The target was carbon monoxide dehydrogenase from Entotheonella, or possibly a single domain of it. The site lay mainly across its β-strands, a surface rich in charged and polar side chains, and extended into adjoining loops.

Target sequence: MKVNGSHTLKAPIDKVWEFLMDPESISKVLPGCKSLEETQPDVFEGTLEIGIAAVKGSYSGSVQLLDKERPTSYRMIIDGTGKRGFVKGEASIDLKAQDEDTILSYDADTQVGGLIANVGQRMLSGAAKMIINQSLKKLDKELTSDTAE

The starting binder was an antibody Fv: VH: EVQLLESGGGVVQPGGSLRLSCAASGFDFSRSGMNWVRQAPGRGLEWVSAILALFDITYYADSVKGRFTISRDNSKNTLYLQMNSLRAEDTAVYYCAKEVKIVTEYVITHVMDYWGQGTLVTVSS VL: DIVMTQSPLSLPVTPGEPASISCRSSQSLLVLGRSNFLDWYLQKPGQSPQLLIYLASSRFSGVPDRFSGSGSGTDFTLKISRVEAEDVGVYYCMQNLDFPRTFGQGTRLEIK

In silico complex, binder last:
């Protein structure tokens, strides 16, 4: 299952990069995030409570950041597990400065198994896009609410 | 060095209960997934249960679901298996095993890199 | 549940000769066309199991290079290039893709 897209964030590229690298900041924008911790350098572990009907449930997971090129790109390896199944995947994140804004592009390739695999690719892709879009909207709000002190 | 020491095995009657313990040392216990794997006399390995690192999410084999409960106490570095409603087919050596996390360029995997010596549970009339 | 099937179940071998053990899964263990979630364990007589191979082909730390794993999808093979007396025991494949984890029946390697 492939998911990709882009979003313009109202913040400079270095500010966006710092936000994405901080688990406390990211936990604020992930829908249903109950916990997120950097357990080792570039390793994030956490739990999500997802309310989207076809994939509803509690999930735990690990994300490993790889190939970081500050402030423009990195990869993620994603490993998630819940009672209804699992997700494994990789994603690339690219940031491009556009004046004082940042264009965030993502490209993810994921594989699901267990009971959630029976939901079908179209519904899984829709749920993933919904989660990503909610996260990106919240991210933009958090970045624009940060005023100079 | 890593050490895992199972205890609490013994002889119980069908329908009885038993609690196994696995004392751990030499690694970061709370950050490692833990497993119970059993082996009936003269038989192969059967995975029984796992508790994931950090957040204590649990999984069970269908044969034990609803009867067995995996848990751990991080302050004592001890893994537990509470076994209720025991049956003759639960007779086995029970091993605890720790996971290690391995990250490749493509995936994350958790493998059982160290196993205890096992404790024998016998369920007989 | 993913069913794992090993063959042969018994494998008598002359020391110094190669050995080959087959493992088949009821579902593909291949993730994203790259990684197979299949591990191999050895249980020597009177001992606890020990990890040999993970992700189908990667040798775990301390495992001699005479052990090799191969295969993809649903068909996997463990090979020992020259069997030594210390290799006697029962070999298990295990799928590590989904819960519950499941083992093959085991292959008992014996010296002739």

Heavy- and light-chain residues carry the prefixes H: and L:, target residues carry none, and numbering is sequential along each chain. All structures and outcomes were computed predictions, untested by experiment. Each round edited the best design so far, called the reference, and was compared with it.

## Round 1: L:L32→Q

In CDR-L1, L:L32 rested against G89, D109, T110 and Q111, with a backbone hydrogen bond to Q111. Glutamine was predicted to leave the binder less able to bind. It hydrogen-bonded to D109 and Q111, and L:R34 gained a salt bridge to E90, but packing against G89 and Q111 was lost. The polar bonds probably could not repay the cost of burying an amide in place of leucine.

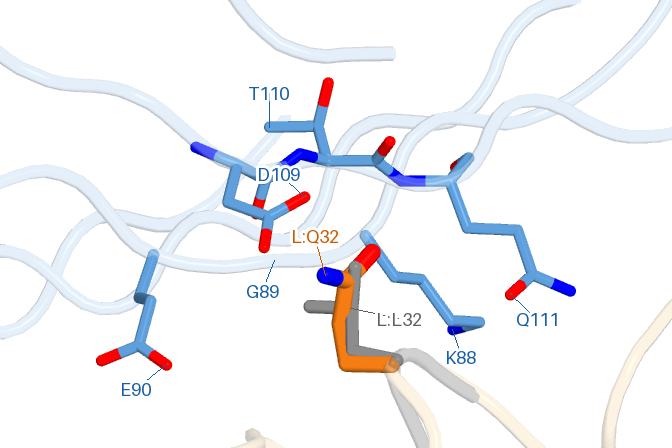
L:L32→Q beside G89, D109, T110 and Q111, with the old side chain gray, the new one orange and target residues blue. Dashes in these pictures mark polar contacts in a single prediction; the text counts only contacts that most of the models share.

## Round 2: H:K101→N and L:F37→L

H:K101 in CDR-H3 formed a salt bridge with E45 and a hydrogen bond with S62, while L:F37 in CDR-L1 lay against K88. Together, the edits were predicted to reduce affinity. Leucine still met K88 and H:I108 added contacts with V63 and Q64, but asparagine only grazed Q40, V43 and E45. Losing the lysine's bonds was the likelier cause, although neither edit was tested alone.

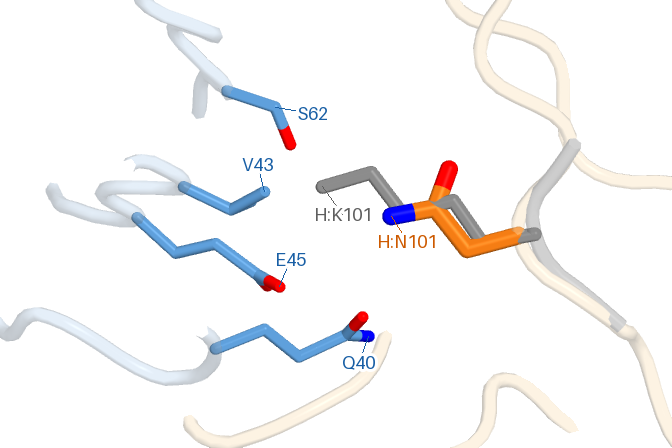
H:K101→N with Q40, V43, E45 and S62.

## Round 3: H:T58→I

H:T58 in CDR-H2 made a backbone hydrogen bond to K83. Isoleucine was modelled as neutral for binding. It had no lasting contact with the target, while L:R34 paired with E90. Either the K83 bond contributed little or the salt bridge offset its loss.

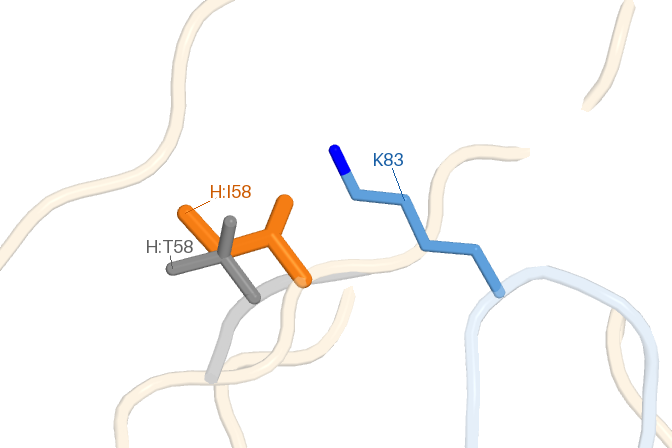
H:T58→I shown with K83.

## Round 4: H:I108→L and L:L30→G

H:I108 in CDR-H3 sat against S62, I77 and D79, and L:L30 in CDR-L1 made a backbone hydrogen bond to Q111. Predicted binding under these edits was preserved. Both replacements kept those contacts, while L:R34 gained E90 and L:L32 lost G89. Leucine presumably supplied similar nonpolar bulk, and the backbone bond needed no side chain.

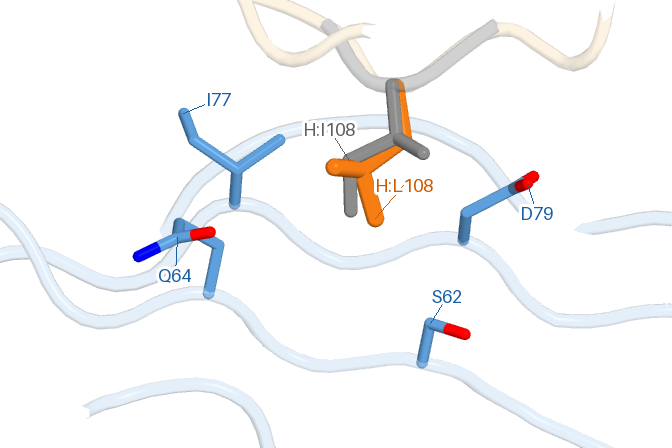
H:I108→L with S62, Q64, I77 and D79.

## Round 5: H:K101→E and L:L97→F

These edits replaced the lysine bonded to E45 and S62, and a CDR-L3 leucine lying against F86 and K88. The variant's computed binding was far weaker than the reference's. It could not be placed reliably on the target, so its contacts were unknown. Repulsion between the new glutamate and E45 was a plausible cause, though the phenylalanine's share was not isolated.

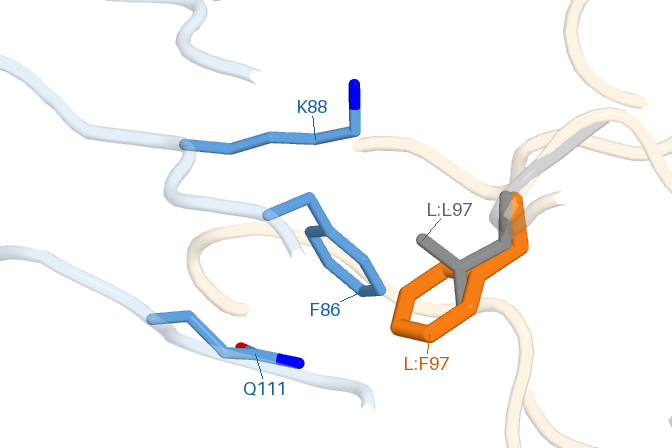
L:L97→F, overlaid on the earlier design's pose, with F86, K88 and Q111.

## Round 6: L:L32→I

This edit altered the branching of the leucine that covered G89 and D109 through Q111. The predicted verdict was essentially no change. Isoleucine touched G89, E90, D109 and T110 and kept the backbone bond to Q111. L:L30 lost its bond to Q111, but L:V31 reached that residue and H:E105 formed a salt bridge with R75. Unlike glutamine, isoleucine retained the hydrophobic character this position seemed to need.

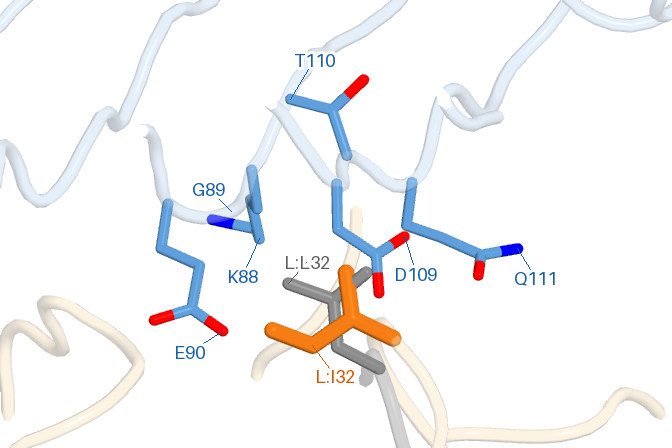
L:L32→I with G89, E90, D109, T110 and Q111.

## Round 7: H:I108→T and L:L97→P

In the reference, H:I108 contacted S62, I77 and D79, and L:L97 contacted F86 and K88. The variant was expected to be far less able to bind. Threonine kept only D79 and added a backbone bond to K88, while proline kept only F86. H:K101 lost its bond to S62, although L:V31 gained Q111 and L:R34 gained E90. A polar group near I77, a proline constraining CDR-L3, or both could have been responsible.

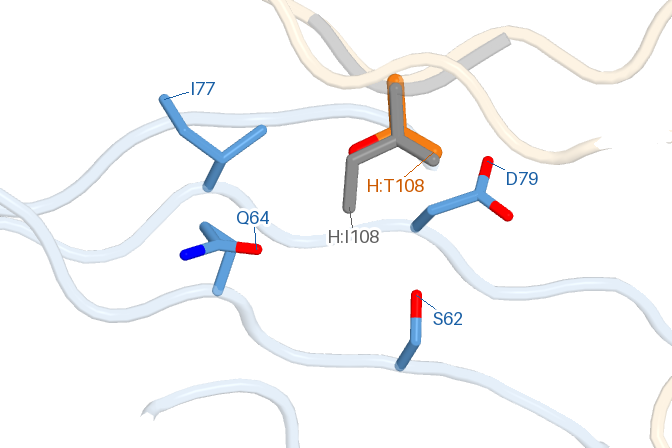
H:I108→T with S62, Q64, I77 and D79.

## Round 8: H:F55→T and H:E105→R

H:F55 in CDR-H2 lay across E45, G46 and T47, and H:E105 in CDR-H3 made a backbone hydrogen bond to R75. The pair was predicted to enhance affinity, and this variant replaced the starting design as the reference.

Threonine fitted against T47 and S60, hydrogen-bonding to the latter. Around it, H:A53 gained a backbone bond to S60 and H:I57 met G82 and K83, while H:L54 left E45 and H:Y59 left T81. Arginine kept the backbone bond and formed a salt bridge with D67, despite the nearby like charge of R75. The gain may have come from that bridge, a resettled CDR-H2, or both.

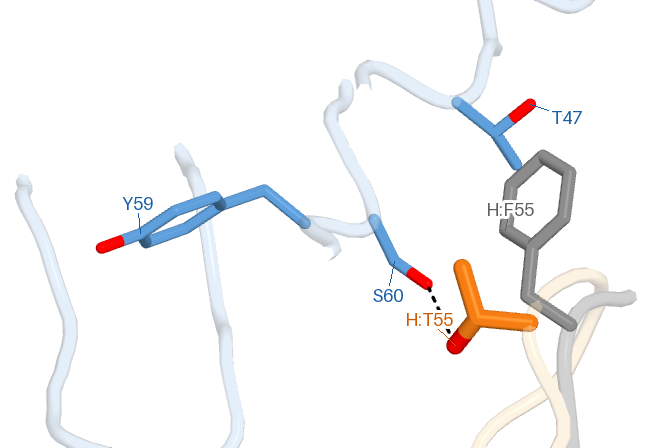
H:F55→T with T47, Y59 and S60, the old binder overlaid on the new pose.

## Round 9: H:V103→Y

H:V103 in CDR-H3 touched only Q64. Tyrosine was modelled as favorable for binding and was carried into the reference. It lay against both V43 and Q64 and hydrogen-bonded to E45, which also gained a salt bridge from H:R31 and packing from H:K101. The longer side chain probably suited this mixed surface, offering a ring to cover V43 and a hydroxyl for the carboxylate.

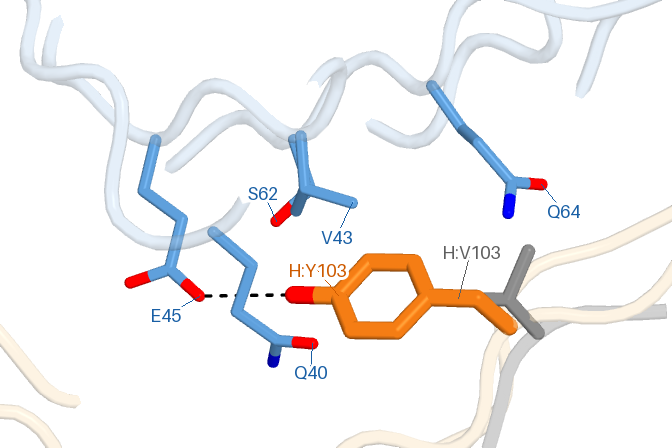
H:V103→Y with V43, E45 and Q64.

## Round 10: H:L54→E and L:L32→S

H:L54 in CDR-H2 now rested on G46 and T47, while L:L32 still covered G89 and D109 through Q111. Predicted binding under these edits was impaired. Glutamate merely brushed T47 and S60, and serine made only a hydrogen bond to the D109 backbone. H:R31 lost T39 and E45, and H:A53 lost S60. Each edit exchanged nonpolar packing for a polar group, so either might have contributed.

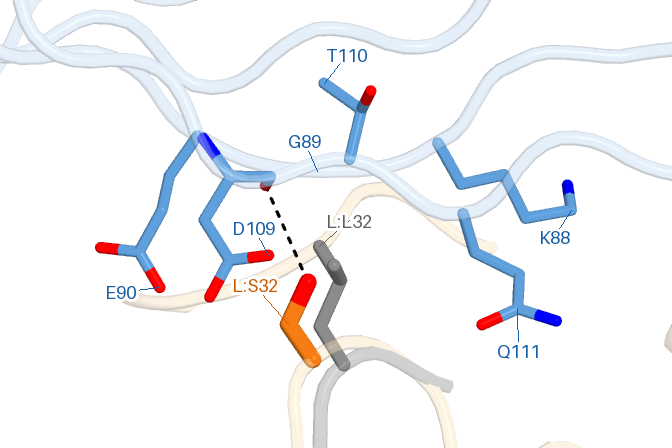
L:L32→S with G89, D109, T110 and Q111.

## Round 11: H:Y106→R and L:L30→A

H:Y106 in CDR-H3 made only glancing contact with R75, I77 and E90, and L:L30 had its backbone bond to Q111. The variant's computed binding was about as strong as the reference's. Arginine formed a salt bridge with E90 but approached R75, so attraction and repulsion may have cancelled. Alanine kept the backbone bond, as glycine had, and L:L32 again lost G89.

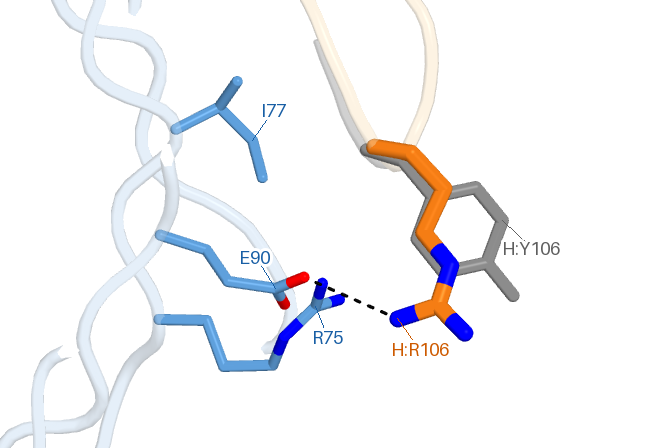
H:Y106→R with R75, I77 and E90.

## Round 12: H:D28→T and H:T55→G

H:D28 in CDR-H1 had no persistent target contact, whereas H:T55 touched T47 and hydrogen-bonded to S60. The prediction was for no appreciable change. H:T28 remained unengaged, and glycine scarcely reached T47. H:A53 lost S60, H:I57 lost S58, H:L54 traded T47 for E45, and H:Y59 regained T81. CDR-H2 apparently had alternative ways to sit, making the threonine's bond dispensable.

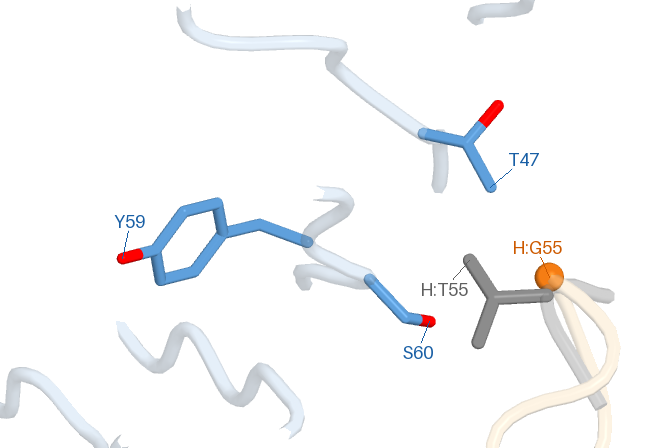
H:T55→G with T47, Y59 and S60.

## Round 13: L:L97→W

In this reference, L:L97 contacted F86 alone. Tryptophan was expected to leave the binder about as able to bind. It spread over F86, K88, Q111, V112 and G113, while H:Y59 met T81, H:I108 made a backbone bond to K88 and H:H110 hydrogen-bonded to D79. These added contacts did not explain the unchanged outcome. They did suggest room for an aromatic ring, pointing to charge reversal as the likelier problem in round 5.

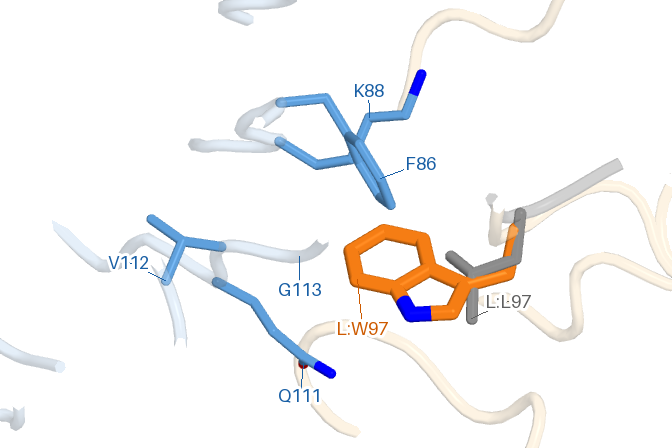
L:L97→W with F86, K88, Q111, V112 and G113.

## Round 14: H:I108→V

This edit shortened the isoleucine lying against S62, I77 and D79. It was predicted to preserve affinity. Valine touched only D79, and H:K101 lost its hydrogen bond to S62. The same losses had occurred in round 7, so that large decline more likely reflected threonine's polarity, the proline, or their combination.

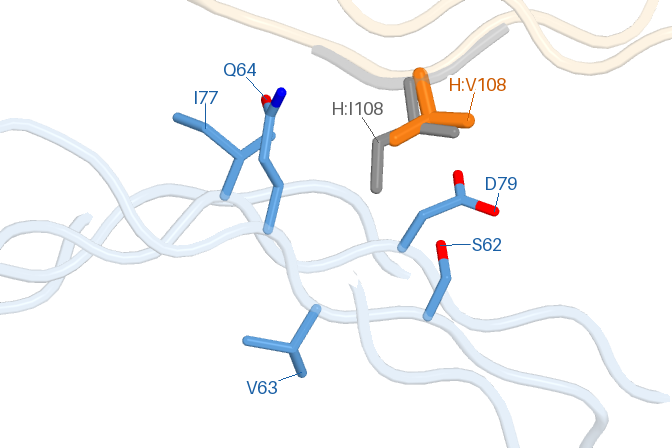
H:I108→V with S62, Q64, I77 and D79.

## Round 15: L:L32→S

Serine, this time as the only edit, replaced the leucine that lay over G89 and D109 through Q111. The edit was modelled as unfavorable for binding. Serine only skimmed G89, D109 and Q111, and the backbone bond to Q111 disappeared. As with glutamine, the loss of hydrophobic packing was the probable cause. This edit could therefore have accounted for round 10, leaving the effect of H:L54→E unresolved.

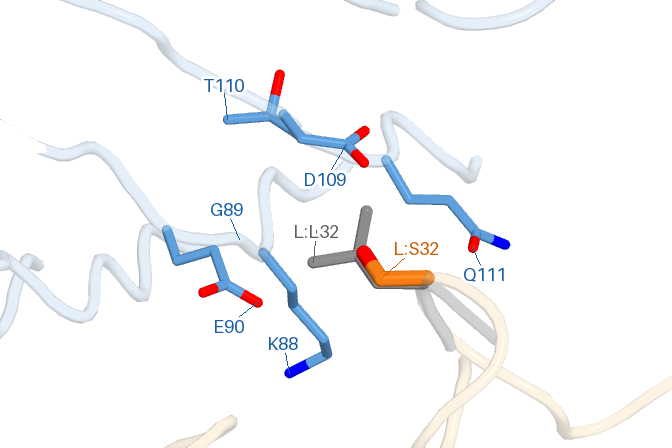
L:L32→S beside G89, D109 and Q111.

## The resulting design and what the predictions favored

The best design was the reference established in round 9, carrying H:F55→T, H:E105→R and H:V103→Y. It was predicted to bind far better than the starting design, and its interface was modelled with confidence.

Final sequence: VH: EVQLLESGGGVVQPGGSLRLSCAASGFDFSRSGMNWVRQAPGRGLEWVSAILALTDITYYADSVKGRFTISRDNSKNTLYLQMNSLRAEDTAVYYCAKEVKIYTRYVITHVMDYWGQGTLVTVSS VL: DIVMTQSPLSLPVTPGEPASISCRSSQSLLVLGRSNFLDWYLQKPGQSPQLLIYLASSRFSGVPDRFSGSGSGTDFTLKISRVEAEDVGVYYCMQNLDFPRTFGQGTRLEIK

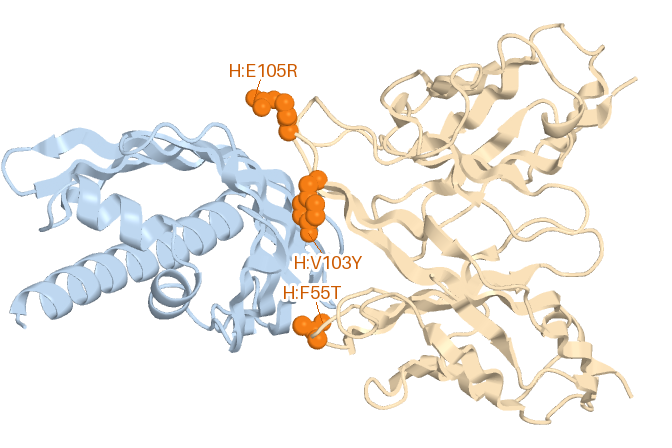
The final complex, with the target pale blue, the binder pale orange and side chains differing from the start as orange spheres.

The predictions favored a heavy chain that complemented the target's acidic residues. E45 was engaged by positive charges at H:R31 and H:K101 and by H:Y103, whose ring also covered V43 and Q64. This tyrosine was the only edit predicted to help by itself. Arginine at H:105, reaching D67, was favored together with a small residue at H:55, where threonine and glycine served similarly. In the light chain, the clearest preference was for leucine or isoleucine at L:32, against G89, D109 and T110.

Other positions were more permissive. H:108 accepted isoleucine, leucine or valine, L:97 accepted leucine or tryptophan, and L:30 kept its backbone bond with little or no side chain. The predictions argued against polar residues at L:32 and, less certainly because the edits came in pairs, against removing or reversing the charge at H:101 or combining threonine at H:108 with proline at L:97. Extra contacts alone did not ensure stronger predicted binding, particularly when hydrogen bonds came at the expense of hydrophobic packing.